# Designing a minibinder for Spt4

The target was transcription elongation factor Spt4 from Schizosaccharomyces pombe.

Target sequence: MDKLNRTRSRACLICGIVLPHSVFANKGCPNDGVDDVETFTSPVFEGIMAMMSPTESWVARWQRIDTFTPGIYATRVQGVLNEDVVESLRRRGINYRPRNGTSWD

Starting minibinder sequence: GPHRLVLDPKALAEKRRRMRQDFRAQVPDIPVRSLRVLSDPEDPDSFLLVIEPVDRRHANRIIAVFLRVARRHGVKKPDIIIKN

Folding the sequences together gives this model.
């Protein structure tokens, strides 16, 4: 599990994964492949979910991240994608649901 | 599945308590507003730390310490939620 550096990290608006800006820019999101950092990621996020085995985790199923790679995820990501971007994702088979709320109390 | 054995609730509760105590002993210097260890009643390998530290400086240490506690207690699927 890579260490979290909160001041240099962003969260993906689609899956919630928290990674350094450079990782998004150079490799794209490991879950959904998006690489336009300003469009698809936010520097404002809350909460940390460290998921070692998301596909075998009841917590990951509850948080809707159980199909994603092991990593650090935000419980809340500030921001939403605009409608044109959401439609282009839908055409690619990506059903976007905003992560700007939380299911954890 | 439908034929899974029912795990002993008292043994799970005791393991949650022991892991919480172990974790707390390893980071006595981290002030917290709340700290709980939860378990999946149907999977003896699944344990979750839910913690709300007073400040945000300790996230990496919290993660590393709970992963070590999990290994020490034979827990193979540890997860961590850090609130705030």
């Amino acid at each position: 599990m890579d260490k979290l550096n909160r001041t240099r990290s962003r969260a993906c608006l689609i899956c919630g994964i928290v990674l350094p800006h450079s990782v998004f820019a150079n490799k794209g999101c490991p879950n959904d492949g998006v690489d336009d950092v300003e469009t698809f990621t936010s520097p404002v996020f809350e909460g940390i979910m460290a998921m070692m085995s998301p596909t075998e985790s009841w917590v990951a199923r509850w948080q809707r991240i159980d199909t994603f790679t092991p990593g650090i995820y935000a419980t809340r990501v500030q921001g939403v994608l605009n409608e044109d971007v959401v439609e282009s994702l839908r055409r690619r088979g990506i059903n976007y649901r905003p992560r700007n709320g939380t299911s954890w109390d | 599945g439908p034929h899974r054995l029912v795990l002993d609730p008292k043994a799970l509760a005791e393991k949650r308590r022991r892991m919480r105590q172990d974790f707390r002993a390893q980071v006595p210097d981290i002030p917290v507003r709340s700290l709980r260890v939860l378990s999946d009643p149907e999977d003896p390998d699944s344990f979750l730390l839910v913690i709300e530290p007073v400040d945000r400086r300790h996230a990496n240490r919290i993660i590393a310490v709970f992963l070590r506690v999990a290994r020490r207690h034979g827990v193979k699927k540890p997860d961590i939620i850090i609130k705030n």

All structures and mutation effects described here were predicted by computer rather than measured.

## The binder's strands and their surroundings

The first variant changed L to M at position 48 and V to W at position 50, in the binder's second strand. L48 lay against target W58 and V59, while V50 had no consistent partner. Predicted affinity was lower than for the starting design, which remained the baseline, the best design so far. M48 kept both contacts and W50 reached target W104, possibly displacing binder I81, which lost that contact.

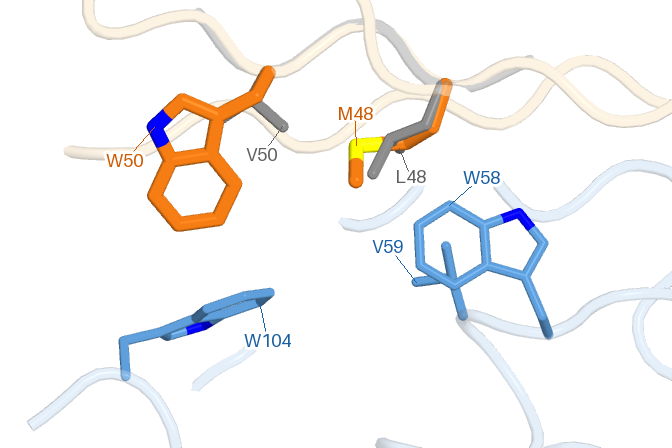
L to M at position 48 and V to W at position 50 (old side chains gray, new orange), with target W58, V59 and W104 (blue). Throughout, dashed lines are the polar contacts of just the one model drawn; the text goes by what most predictions agree on, which may be fewer bonds.

In the third strand, I to R at position 80 accompanied I to L at position 81. I80 packed against target A50 and hydrogen-bonded to it backbone to backbone, while I81 touched target M49 and W104. Predicted engagement faded sharply. No reliable complex emerged, perhaps because arginine brought charge into a nonpolar patch.

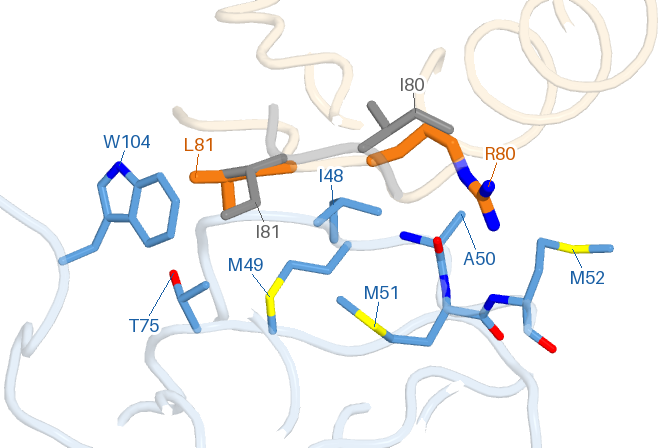
I to R at position 80 and I to L at position 81, with target M49, A50 and W104.

I to V at position 80 shortened the side chain facing target A50. Relative to the baseline, this was predicted to strongly disfavor complex formation. The backbone bond survived without the side-chain packing, and binder N60 left target L4, suggesting that a small cavity shifted the fit.

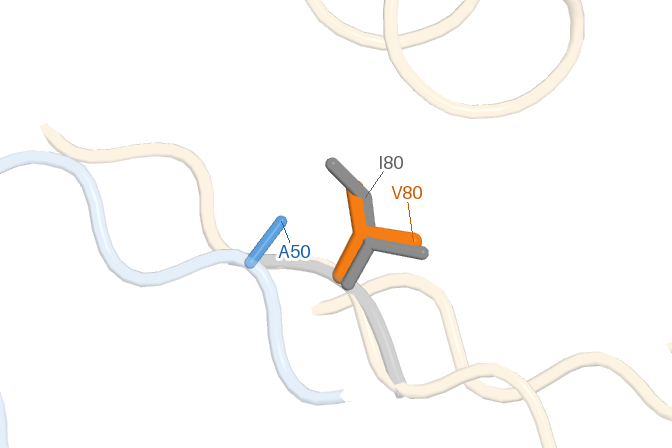
I to V at position 80, with target A50.

S to F at position 39 enlarged a first-strand residue that grazed target W58. Predicted affinity was far lower. Phenylalanine also only grazed W58, so local contacts did not explain the drop, although binder N60 lost interactions with target K3 and L4.

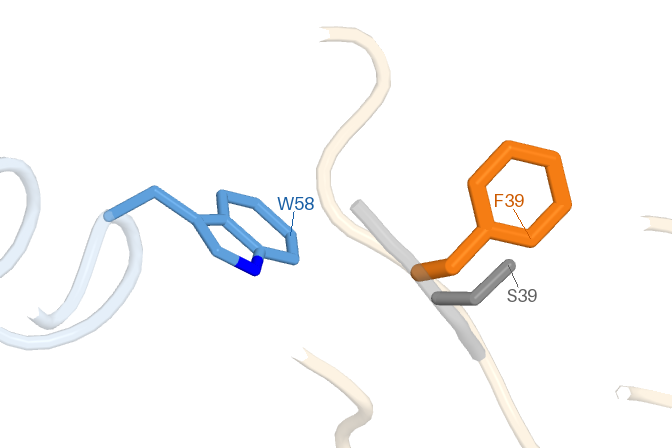
S to F at position 39, with target W58.

L to M at position 48, beside target W58 and V59, returned with I to H at position 63, where the second helix met target A50. Modelled engagement weakened greatly. The binder had no dependable placement, possibly because polar histidine suited this hydrophobic surface poorly.

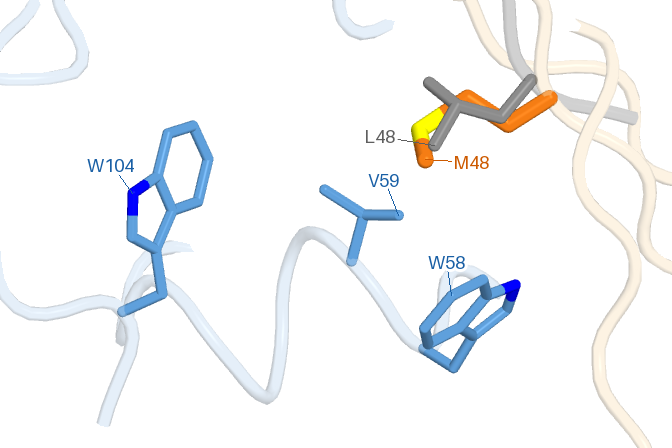
L to M at position 48, with target W58, V59 and W104.

R to G at position 4 was paired with D to S at position 79. Loop residue R4 had no lasting contact, whereas third-strand D79 touched target M51 and hydrogen-bonded to target S57. The pair was predicted to strongly disfavor binding. S79 retained only M51, making the missing hydrogen bond a plausible cause.

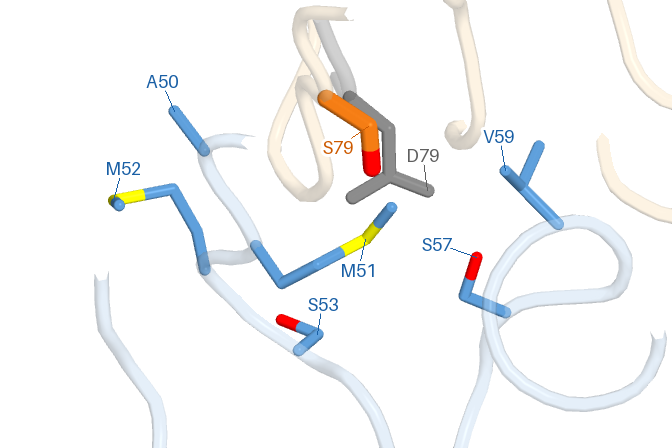
D to S at position 79, with target M51 and S57.

## The second helix and neighboring contacts

I to D at position 63 and I to S at position 82 replaced helix and strand residues resting on target A50 and I48, respectively. Predicted affinity was much lower. No credible arrangement was found, consistent with both sites preferring nonpolar side chains, though their effects were not separated.

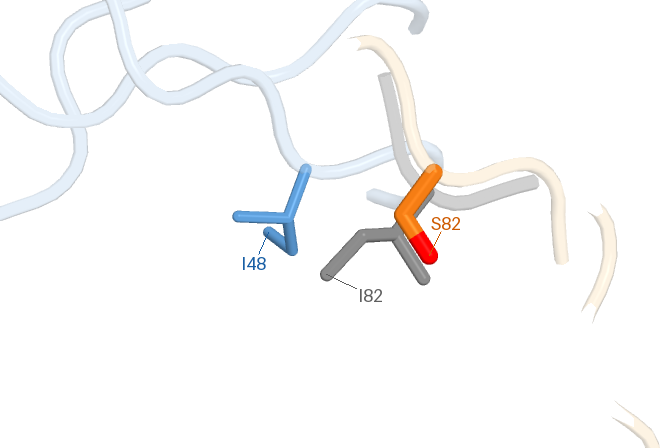
I to S at position 82, with target I48.

A to D at position 59 altered a second-helix residue that brushed target L4. Predicted engagement intensified, and this variant became the baseline. D59 packed against L4 and formed a salt bridge with target R6. Its negative charge probably suited a site where that arginine lay near the binder's own positive R56.

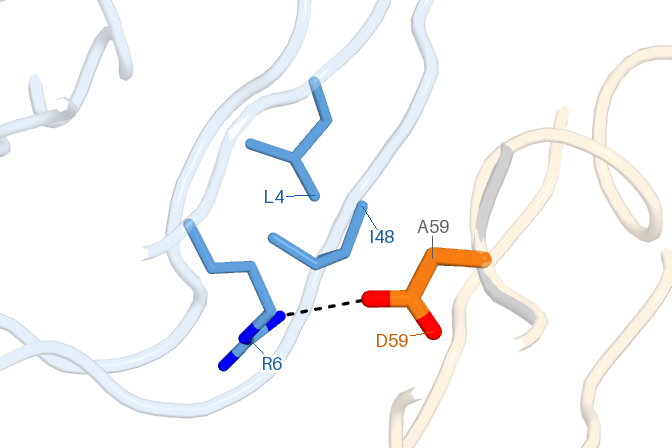
A to D at position 59, with target L4 and R6.

Next came S to L at position 46, in a loop against target W58, with L to A at position 67, on the helix against target M52. Complex formation was predicted to be far less favorable. L46 only skimmed W58, and A67 lost M52, probably because alanine was too short to reach it.

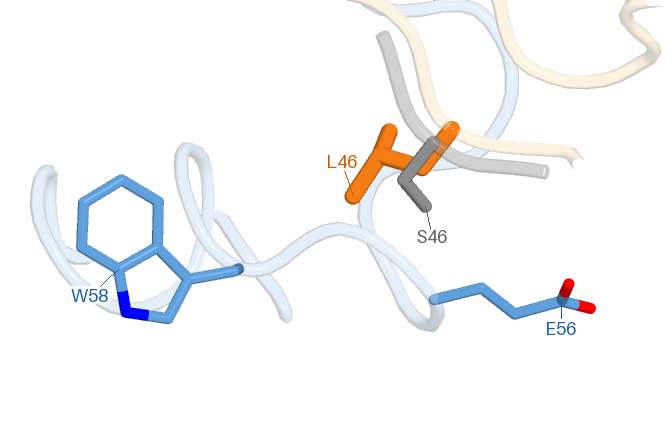
S to L at position 46, with target E56 and W58.

## The third strand and the loops

D to N at position 40 and D to G at position 79 removed two negative charges. Loop residue D40 had touched target W58, and D79 had contacted target M51 and S57. Predicted affinity fell steeply. The binding geometry was uncertain, but glycine could not supply the side-chain hydrogen bond and may have loosened the strand.

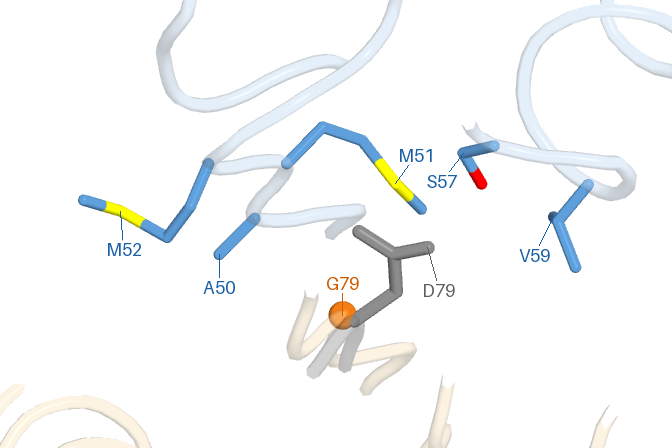
D to G at position 79, with target M51 and S57.

N to L at position 84 replaced the binder's terminal residue, which hydrogen-bonded to target E46 and the backbone of target G47. Modelled engagement faded. Leucine found no stable partner, presumably because it lacked the amide that made those bonds.

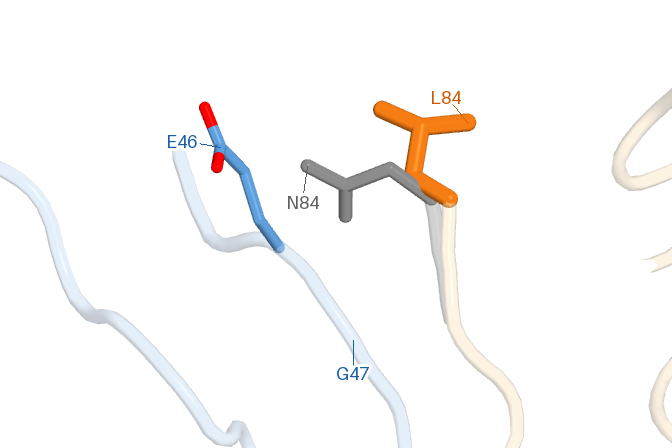
N to L at position 84, with target E46 and G47.

I to Y at position 81, facing target M49 and W104, came with N to Y at position 84, facing target E46 and G47. The prediction strongly disfavored this complex. Y81 kept its partners and added target T75, but Y84 lost the hydrogen bonds. That loss, or crowding by the rings, may have outweighed the added packing.

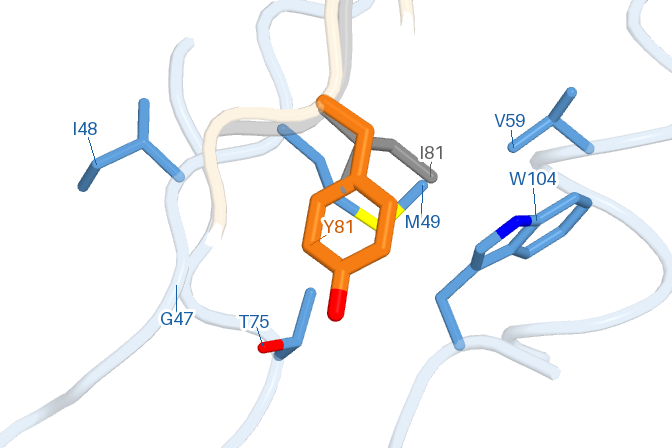
I to Y at position 81, with target M49, T75 and W104.

I to F at position 80 and I to V at position 81 redistributed bulk over target A50, M49 and W104. Predicted affinity was far below the baseline. F80 additionally reached target M52, while V81 lost M49. The ring may have been too large, or the valine too small.

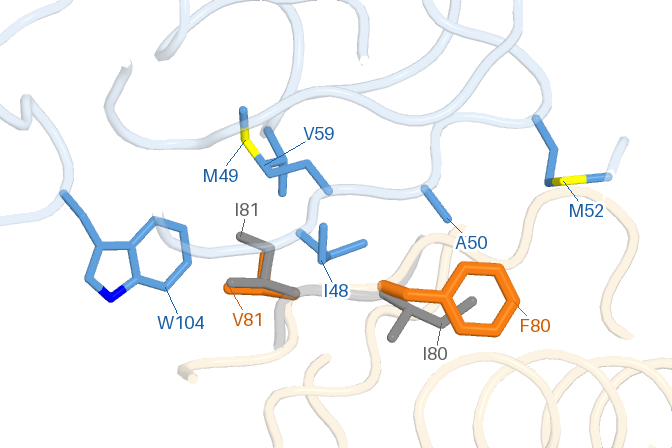
I to F at position 80 and I to V at position 81, with target M49, A50, M52 and W104.

S to I at position 39 and D to W at position 40 replaced residues that respectively grazed and packed against target W58. Computed engagement dropped greatly. W40 still touched W58, and I39 had no regular contact. The contacts offered little explanation, though these bulky residues might have distorted the loop.

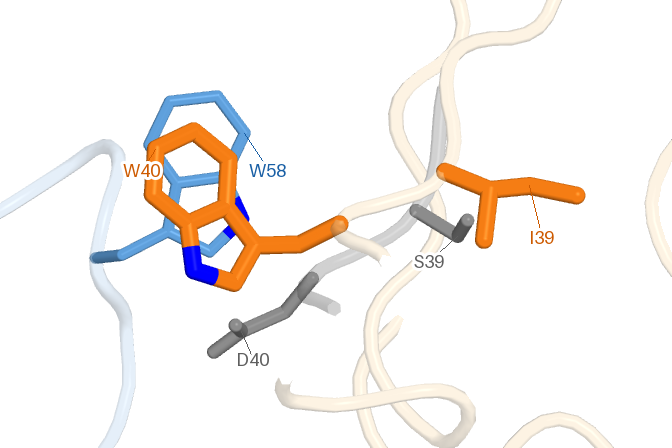
S to I at position 39 and D to W at position 40, with target W58.

R to G at position 4 reappeared with K to P at position 83. Neither loop residue had consistently touched the target. The pair was predicted to favor complex formation, and both mutations entered the baseline. G4 remained without a partner, and P83 lightly touched target G47. Proline may have stiffened the chain beyond the third strand, but it was not tested alone.

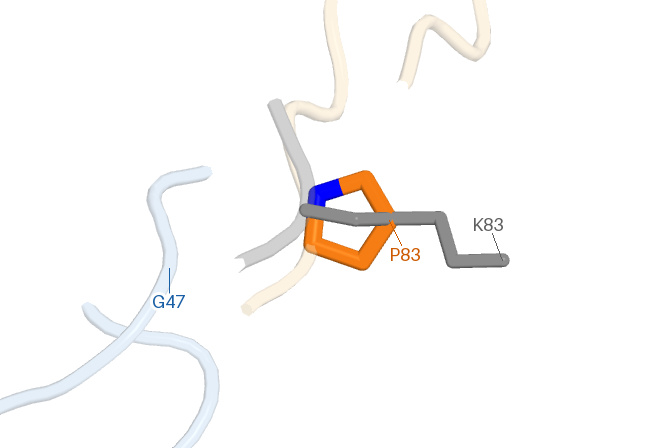
K to P at position 83, with target G47.

## Around target W58 and R6

S to D at position 46 put a charge on a loop residue that skimmed target E56 and W58. Predicted affinity was lower. D46 packed against W58 and hydrogen-bonded to its backbone, but binder K77 lost its salt bridge to E56. The new carboxylate may have repelled that glutamate.

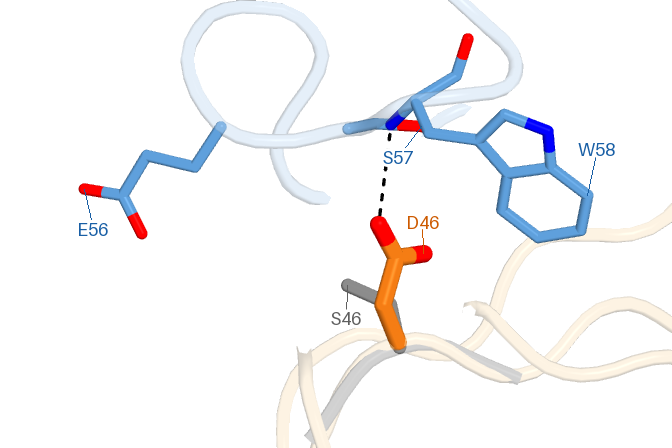
S to D at position 46, with target E56 and W58.

L to W at position 48, against target W58 and V59, was combined with I to V at position 80, against target A50. Predicted engagement strengthened, and both mutations joined the baseline. W48 retained both partners, while V80 kept only its backbone bond. Since valine alone had fared badly, tryptophan's broad aromatic face plausibly supplied the gain, although the baseline had also changed since that test.

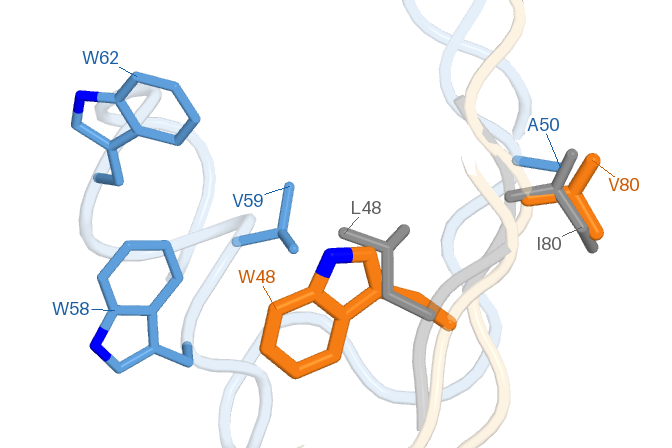
L to W at position 48 and I to V at position 80, with target A50, W58 and V59.

W to N at position 48 removed that ring from target W58 and V59, while E to K at position 52 changed a second-strand residue with no persistent contact. The pair was predicted to slightly disfavor binding. N48 scarcely reached either partner, but K52 touched target D105 and hydrogen-bonded to its backbone, perhaps compensating in part.

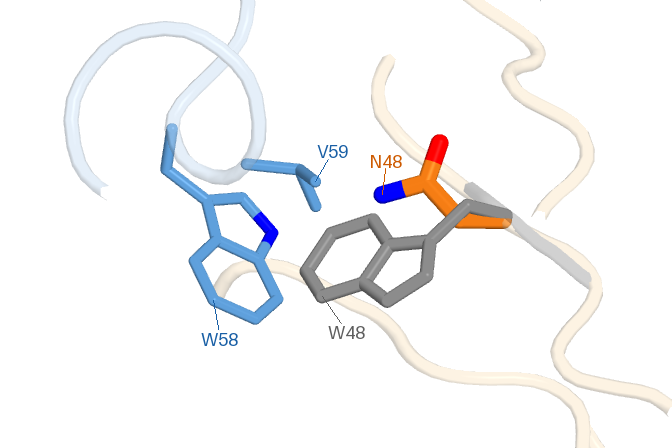
W to N at position 48, with target W58 and V59.

R to E at position 56 reversed a positive loop charge near target R6. Predicted affinity was similar, and the baseline was retained. Binder E56 formed a salt bridge with R6, but binder I63 lost target I48. With binder D59 already pairing with R6 in the baseline, a second acid may have added little.

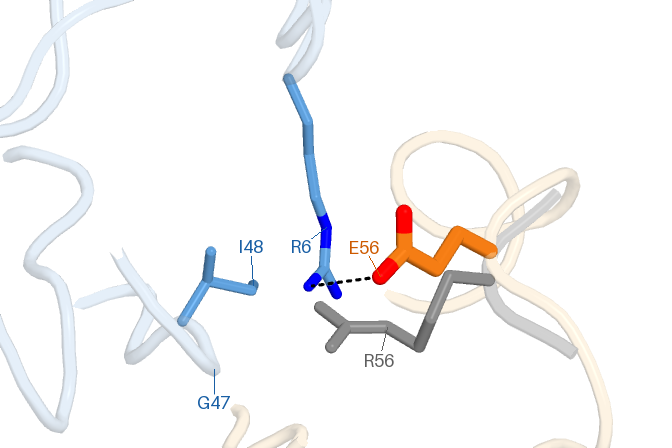
R to E at position 56, with target R6 and I48.

## The whole interface

The best design carried R to G at position 4, L to W at position 48, A to D at position 59, I to V at position 80 and K to P at position 83. Its interface was confidently modelled, and its predicted binding was far better than at the start.

Final sequence: GPHGLVLDPKALAEKRRRMRQDFRAQVPDIPVRSLRVLSDPEDPDSFWLVIEPVDRRHDNRIIAVFLRVARRHGVKKPDVIIPN

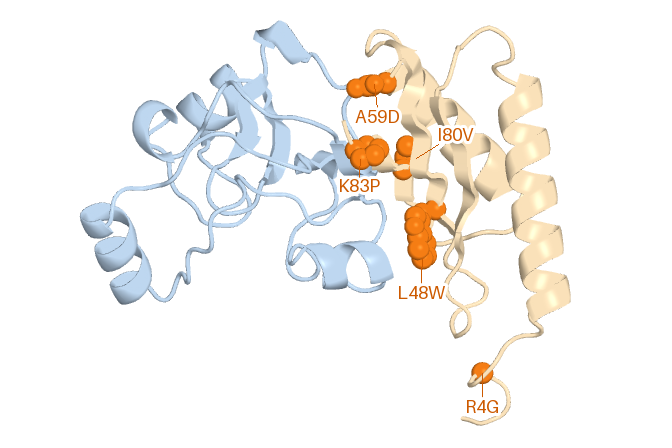
The final complex, with the target pale blue, the binder pale orange and the mutated side chains as orange spheres.

The predictions favored a binder strand whose backbone paired with target A50 and I48 through positions 80 and 82. Nonpolar binder residues supported it: I81 against target M49 and W104, I82 and I63 around target I48 and A50, and L67 against target M52. Position 80 took isoleucine or, in the final setting, valine, alongside a large aromatic residue at position 48 facing target W58 and V59.

Around this core, the predictions favored an acid at binder position 59 for target R6, D79 for target S57, K77 for target E56, and N60 for the backbone of target L4. Proline at 83, introduced with glycine at 4, and asparagine at 84 suited the binder's tail. They disfavored variants with polar or charged residues at 63, 80 or 82, aromatic rings at 80 or 81, shortened side chains at 67 or 79, bulky residues at 39 or 40, or an acid at 46.